# A nanobody against a rhodanese-related sulfurtransferase

The nanobody covered a largely helical surface on a rhodanese-related sulfurtransferase from Hyphomicrobiales, where hydrophobic side chains lay among polar and charged ones. All structures and binding changes described here came from a computational model, and none was measured.

Target sequence: MRPRVPFRCLSAPAARALLGSVGPLVLDARDASAFAAGRLDGALHLSRGTLADLIAQTPRRRPILIYCYHGHASREYAQIFSDFGFLEVYSLDGGYEGWGNSG

Starting nanobody: QVQLVESGGGLVQAGGSLRLSCAASGRTSSIKAMGWFRQAPGKERDIVAAISWSFPFTYYADSVKGRFTISRDNAKNTVYLQMNSLKPEDTAVYYCNAVEEGGRFGDDYGSWGQGTQVTVSS

Predicted structure:
């Protein structure tokens, strides 16, 4: 039986490295007004209303990076993607609020 | 060590309804989500509907959306699939599948029921 890791939590530096290397699908799980006001580059909005379509339309091998405000709600979504067979699912610790200046 | 038992299958005329049940027993505290798959002769086993235990989320395949409803009874560790407006294309063996910690839907070594036959005559 292979090791089963449903998803991984990443620090902001680790997430920046991931973004630079594999080009994950980036999903913003904050509310719609926060998403409209600013987001990680290329992020799509993730909500309970868009979740089923994203699961249906995204290849299982595509890496997924999910963030919310502080890194808590994104873990719930990450678990669901992992349940549906997505192979590389990541949640950003600290969320958008902790993304801050790394440069 | 989760055991799943399906029931409720049978023969029904097109346009009819059936309600499938899947009762879970054993180490049910390990269940994260449950769902229904179906397999028609000569075809792959495909997901039909799923429900999360810890998050208010349900999923439906496009082919059943609006006709099928998944629900659960936490007290009985049971999921239901209400199948309305049945079509001959819905004819298949329906399997219950449970996702446990570390698992995923469709996992060959995961928890599966024995299957229940649904046959929709034209």
């Amino acid at each position: 039986m292979r090791p089963r890791v449903p998803f991984r939590c990443l620090s902001a530096p680790a997430a920046r490295a991931l973004l630079g290397s594999v080009g994950p699908l980036v999903l913003d799980a904050r509310d719609a007004s926060a998403f409209a006001a600013g987001r990680l580059d290329g992020a799509l909005h993730l909500s309970r209303g868009t979740l089923a379509d994203l699961i249906a339309q995204t290849p299982r091998r595509r890496p997924i990076l999910i963030y919310c405000y502080h890194g808590h709600a994104s873990r719930e979504y990450a678990q669901i993607f992992s349940d549906f067979g997505f192979l590389e699912v990541y949640s950003l610790d600290g969320g958008y609020e902790g993304w801050g200046n790394s440069g | 060590q989760v055991q799943l038992v399906e029931s409720g299958g049978g023969l029904v005329q097109a346009g009819g309804s059936l309600r499938l049940s899947c009762a879970a027993s054993g180490r049910t505290s390990s269940i994260k989500a449950m769902g229904w798959f179906r397999q028609a002769p000569g075809k792959e086993r495909d997901i039909v509907a799923a429900i999360s235990w810890s998050f208010p989320f349900t999923y439906y395949a496009d082919s059943v959306k609006g006709r099928f409803t998944i629900s659960r009874d936490n007290a009985k560790n049971t999921v239901y699939l209400q199948m309305n407006s049945l079509k001959p294309e819905d004819t298949a063996v329906y399997y219950c599948n449970a996702v446990e910690e570390g698992g995923r839907f469709g996992d060959d070594y995961g928890s599966w029921g024995q299957g229940t036959q649904v046959t929709v005559s034209s």

Residues are numbered sequentially along each chain, without an antibody numbering scheme. Target L51, A52, I55, I80 and F84 formed a hydrophobic patch, met mainly by the binder's CDR2. Target R48, Q79 and D83 bordered it, and the N-terminal segment lay near CDR3. Each candidate was made from the best design so far and compared with it.

## CDR2 and the hydrophobic patch

The first candidate combined F55L in CDR2 with G103L in CDR3. Binder F55 had rested against target R48, Y77 and I80, while G103 only grazed R4 and D83. When introduced into this binder, the pair was predicted to impair binding. The model found no reliable placement for the variant, and the loss could not be assigned to either leucine.

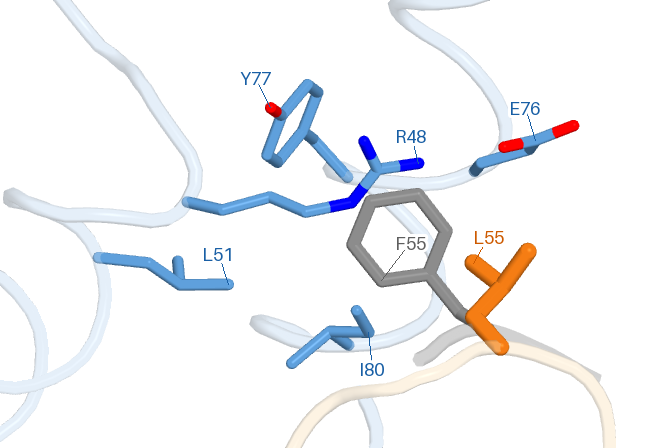
F55L laid onto the earlier design's pose, with the old side chain gray, the new one orange, and target R48, L51, E76, Y77 and I80 blue. These views use one predicted model apiece and draw its polar contacts as dashes; some don't hold up in repeat predictions, and the text doesn't count them.

F57W enlarged the binder ring that sat among target L51, A52, I55, I80 and F84. For this variant, predicted binding deteriorated. No convincing complex emerged. Tryptophan is longer than phenylalanine and carries a polar NH, so it may have been a poor match for a closely fitting, nonpolar site.

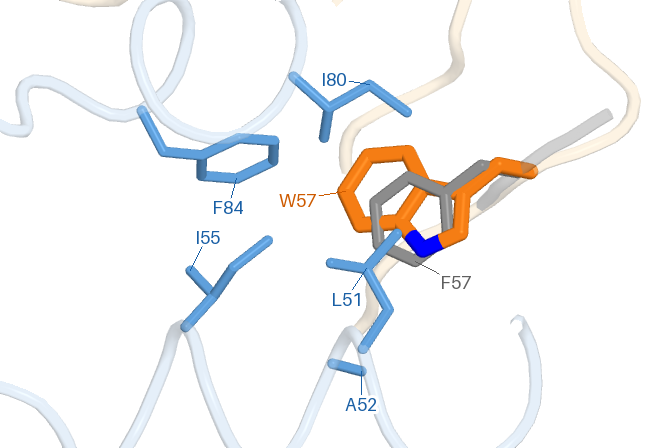
F57W laid onto the earlier pose, among target L51, A52, I55, I80 and F84.

F57T put a small side chain in that same site, together with G103S at the binder's light contact with target R4 and D83. Modeling suggested that the binder lost affinity. Its position on the target became uncertain. Threonine would leave much of the patch uncovered, a plausible cause, although the serine was not tested separately.

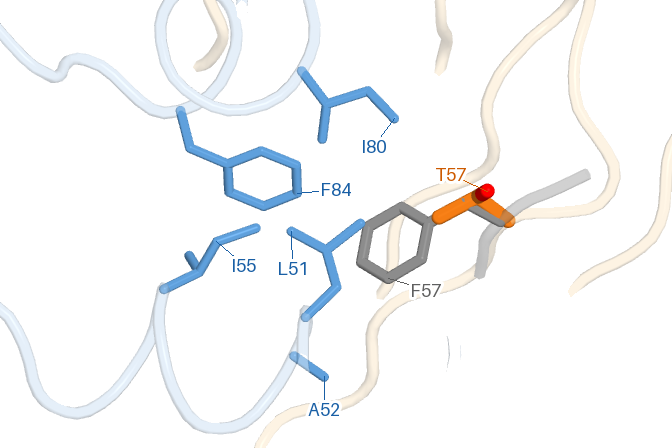
F57T laid onto the earlier pose, facing target L51, A52, I55, I80 and F84.

## The CDR2 edge and CDR3

The next candidate paired F55Y, at the contact with target R48, Y77 and I80, with F105S. Binder F105 had lain against target F84 and made a backbone-to-backbone hydrogen bond with D83. The sequence containing both replacements was predicted to bind more loosely. It had no dependable pose. Serine could in principle keep the backbone bond but not the ring packing; the added hydroxyl at 55 may also have mattered.

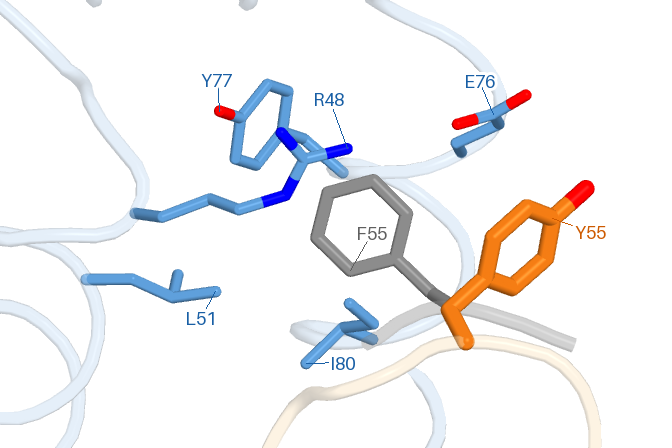
F55Y laid onto the earlier pose, near target R48, E76, Y77 and I80.

F105H changed the ring against target F84 again, this time alongside A33E, at a CDR1 position without a steady target contact. Next to the best design so far, this variant bound worse in the model. It could not be placed with confidence. A more polar ring beside F84 or a new negative charge facing a surface that includes D83 could each have been responsible.

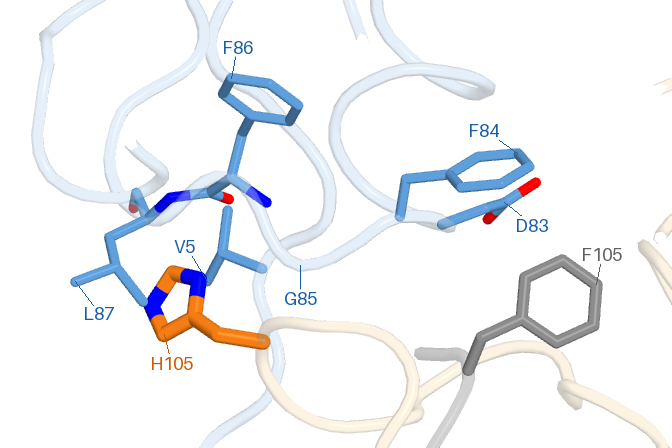
F105H laid onto the earlier pose, near target D83, F84, G85 and F86.

G102Y added a large side chain where the binder's CDR3 had just brushed target R4. The variant was predicted to be affinity-lowering. No settled binding mode was found. So light a contact explained little, but glycine permits backbone angles that other residues disfavor, and the loop may have needed them.

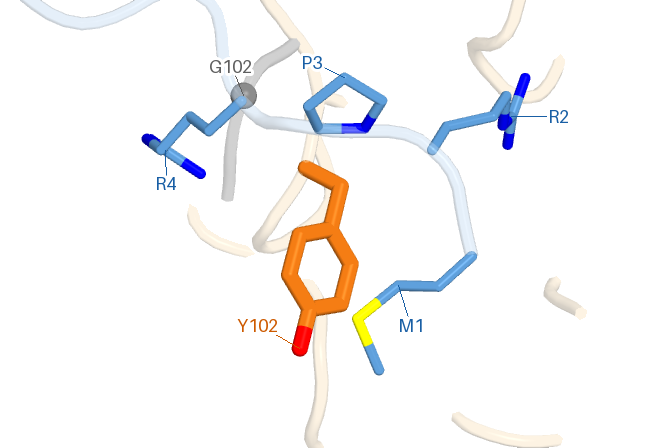
G102Y beside target M1, R2, P3 and R4.

V99Y replaced a compact CDR3 side chain that leaned on target D83. In this binder, the replacement was expected to impair binding. The model gave no trustworthy arrangement of the two chains. Tyrosine perhaps required more room than there was between the loop and the target helix.

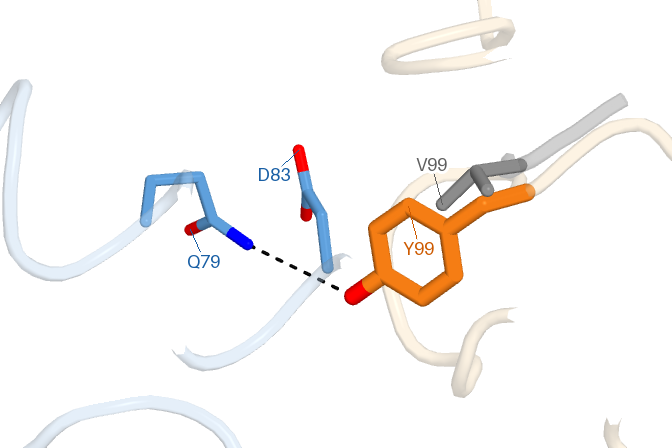
V99Y near target Q79 and D83.

## Around target I80 and D83

S52T added a methyl group to a binder CDR2 residue that had made no consistent contact. For this variant, predicted binding improved greatly. T52 now packed against target I80, and binder P56 exchanged its packing on R48 for a backbone hydrogen bond to it. The methyl group probably filled a small gap, and the branched side chain may have steadied the loop. S52T was carried forward.

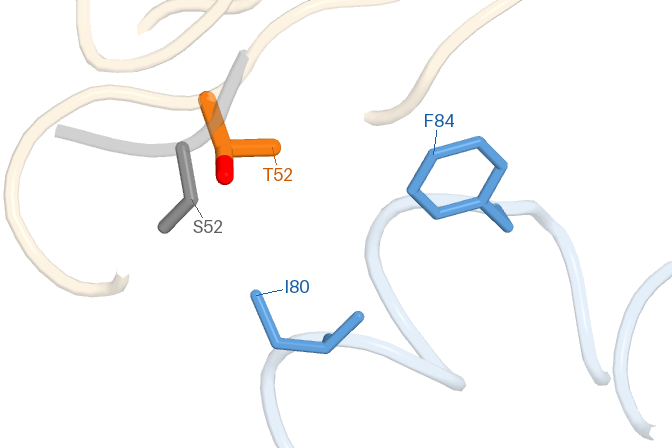
S52T beside target I80 and F84.

F55L was then combined with R104H. In this background, binder F55 touched target R48, E76, Y77 and I80, while R104 lay against D83 and R4, close to the latter's positive charge. Modeling suggested that the binder gained affinity. L55 kept E76, Y77 and I80 but left R48. H104 packed on R4, D83 and G85, and binder F105 added packing on D83. The binder also lost K32's salt bridge to D83, P56's hydrogen bond to R48 and Y59's contact with A56.

A mostly neutral histidine may have relieved repulsion from target R4, though neither replacement was isolated. Both were kept, so the first candidate had not ruled out leucine at 55.

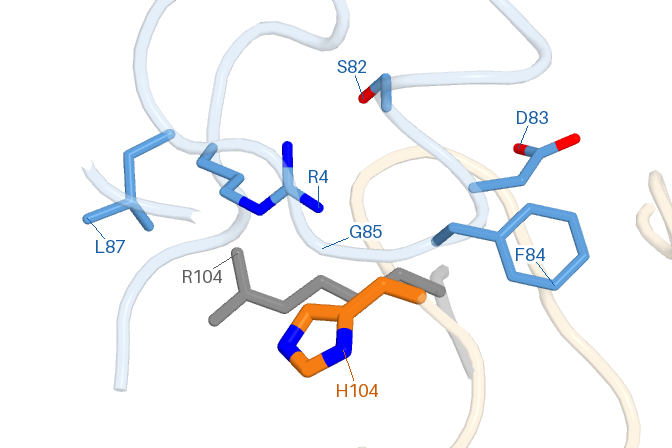
R104H among target R4, S82, D83, F84 and G85.

S54Y and G102E came together. Binder S54 had packed against target Q79 and I80, and G102 had only skimmed R4. The sequence containing them was predicted to bind far more loosely. No credible pose remained. Tyrosine may have crowded the helix, or glutamate may have restricted CDR3; any attraction to R4 was apparently insufficient to compensate.

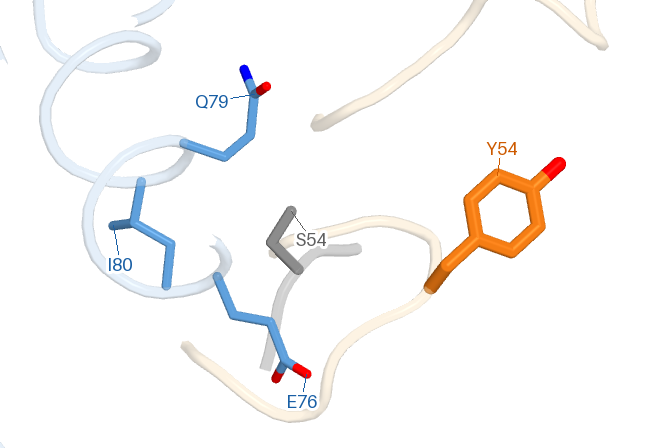
S54Y laid onto the earlier pose, against target E76, Q79 and I80.

## The aromatic pair in CDR2

Y59L removed the binder ring that covered target A52, I55 and F84. Compared with the best design so far, the variant bound far worse in the model. It lacked a well-defined position on the target. Leucine is hydrophobic too, which suggested that the reach and flat face of tyrosine mattered more than hydrophobicity alone.

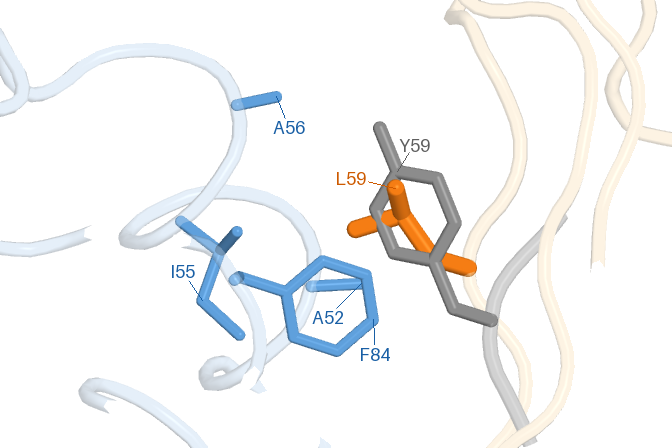
Y59L facing target A52, I55, A56 and F84.

F57Y added only a hydroxyl to the binder ring surrounded by target L51, A52, I55, I80 and F84. It was predicted to be strongly affinity-lowering. The model could not settle on a complex. The hydroxyl would probably have been buried without a partner. Together with the tryptophan and threonine candidates, this pointed to a site suited to phenylalanine in both size and polarity.

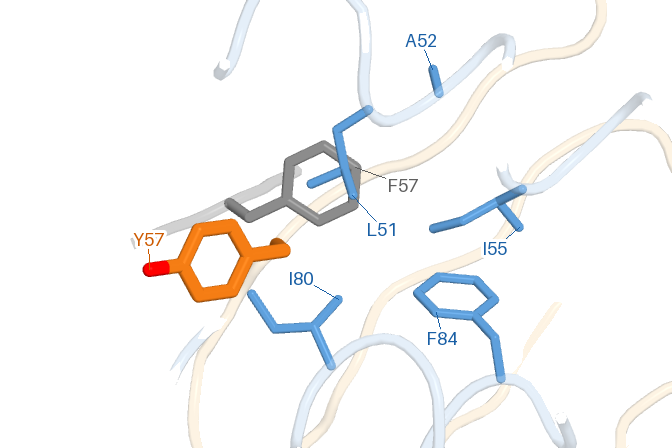
F57Y among target L51, A52, I55, I80 and F84.

## CDR3 and the target's N-terminus

V99Y was tried again in the updated binder, where the valine made only glancing contact with target D83. Here it was predicted to impair binding severely. The pose was again unreliable. The result in both backgrounds suggested that a lightly contacting residue can still have little room to grow, or can help shape its own loop.

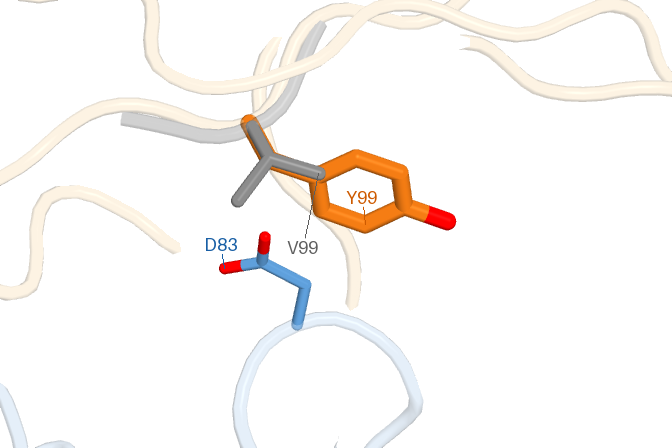
V99Y laid onto the earlier pose, next to target D83.

G102S and Y109F made two small changes in CDR3, where binder G102 grazed target R4 and Y109 grazed M1. For this variant, predicted binding deteriorated sharply. There was no secure placement to inspect. Every candidate that replaced G102 had fared poorly, consistent with a need for glycine, although the missing tyrosine hydroxyl could have contributed here.

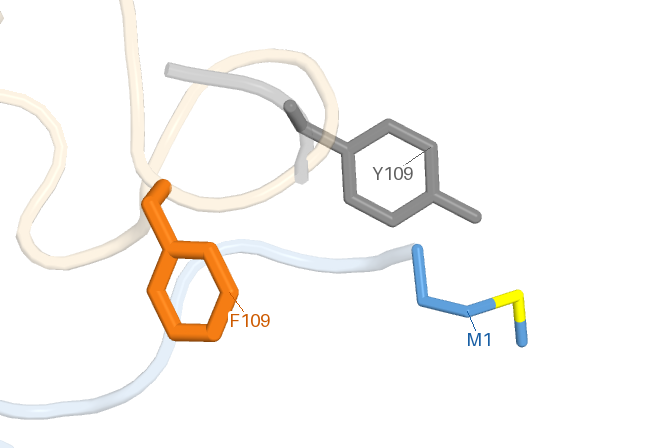
Y109F laid onto the earlier pose, near target M1.

## The polar rim at target Q79 and D83

K32H in CDR1 was paired with S54G in CDR2. Binder K32 by then made only marginal contact with target D83, while S54 rested on Q79 and I80. Modeling suggested that the binder gained affinity upon these replacements. H32 hydrogen-bonded to Q79 and D83 and packed against Q79, whereas G54 had no steady contact. The compact imidazole may have suited this polar rim better than a flexible lysine, and glycine may have made room or eased the CDR2 turn. Their contributions could not be separated, and both were carried forward.

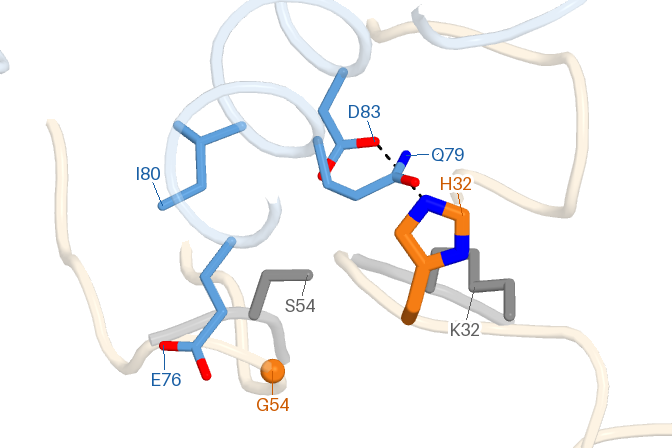
K32H and S54G near target E76, Q79, I80 and D83.

F105V shrank the binder side chain that packed against target D83 and F84, at the residue whose backbone bonded to D83. The sequence containing it was predicted to bind much more loosely. V105 retained the backbone bond and contact with F84 but lost the packing on D83, and binder H32 lost its hydrogen bond and packing with Q79. The full ring therefore seemed to support the neighboring interface, in keeping with the earlier serine and histidine candidates.

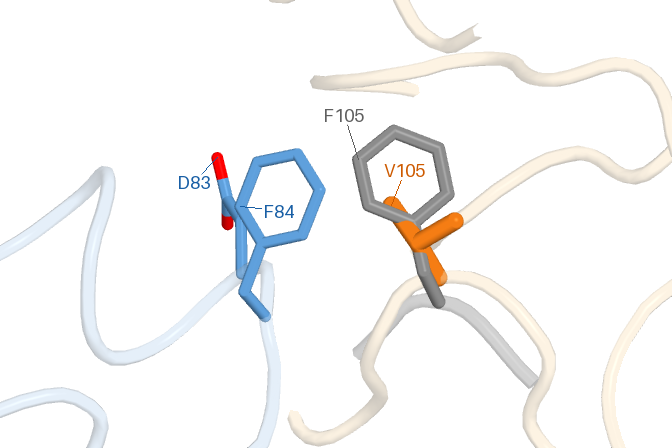
F105V against target D83 and F84.

## The outer edge of CDR3

Y109V shortened a binder side chain that now lay against target M1. Next to the best design so far, the variant bound about equally well in the model. V109 only brushed M1, and binder H32 lost its packing on Q79. Contact with the probably mobile end of the target chain seemed to be worth little. The tyrosine stayed.

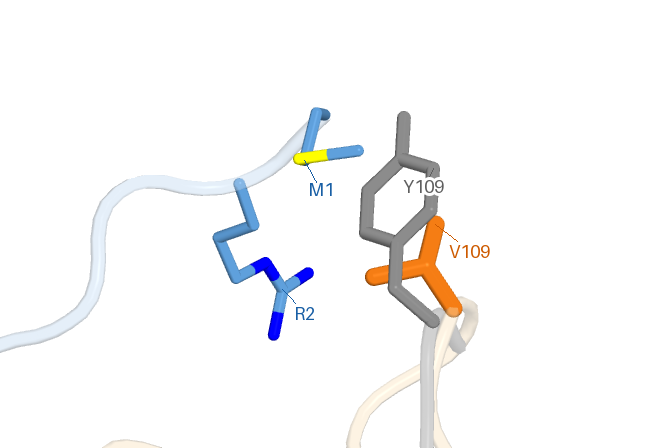
Y109V near target M1 and R2.

G103K introduced a long, charged side chain at a binder glycine whose backbone hydrogen-bonded to target R4. The variant was predicted to be roughly affinity-preserving. That bond disappeared, and K103 made only slight contact with S82. The position appeared to tolerate a side chain, which suggested that the partner replacements might explain the earlier losses with G103L and G103S, though the background had changed. The glycine was retained.

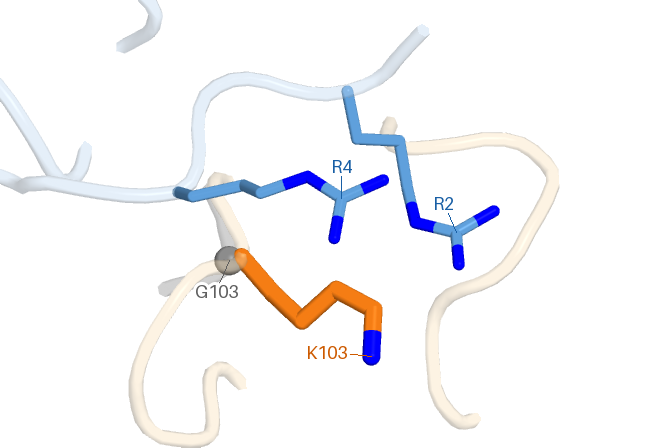
G103K near target R2 and R4.

## The assembled interface

The best design overall carried K32H, S52T, S54G, F55L and R104H. It was predicted to bind far better than the starting nanobody, with a confidently modeled interface. In that model, binder L55 and P56 had regained contact with target R48.

Final nanobody: QVQLVESGGGLVQAGGSLRLSCAASGRTSSIHAMGWFRQAPGKERDIVAAITWGLPFTYYADSVKGRFTISRDNAKNTVYLQMNSLKPEDTAVYYCNAVEEGGHFGDDYGSWGQGTQVTVSS

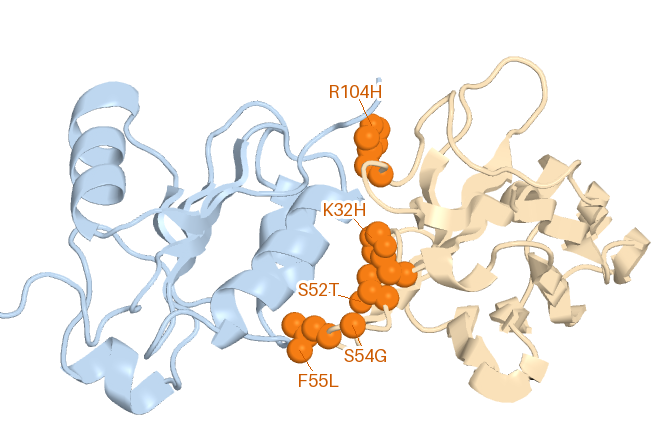
The whole final complex, with the target pale blue, the binder pale orange and the side chains that differ from the start as orange spheres.

## What the target asked of a binder

The predictions favored close aromatic coverage of the hydrophobic patch. That meant phenylalanine at binder 57 among target L51, A52, I55, I80 and F84, tyrosine at 59 over A52, I55 and F84, and phenylalanine at 105 against D83 and F84, with its backbone bonded to D83. Binder I47 and A50 completed the packing around F84. Threonine at 52, near target I80, gave the clearest predicted gain from a single replacement.

At the rim, the predictions favored histidine at binder 32 for hydrogen bonds to target Q79 and D83, together with glycine at 54. They also favored histidine over arginine at 104, near target R4, together with leucine at 55. Each preference rested on a pair of replacements.

The predictions argued against changing the size or polarity of the central rings, putting a bulky residue at binder 99, or replacing G102. Binder positions 103 and 109 were more forgiving, but the replacements tried there brought no predicted gain.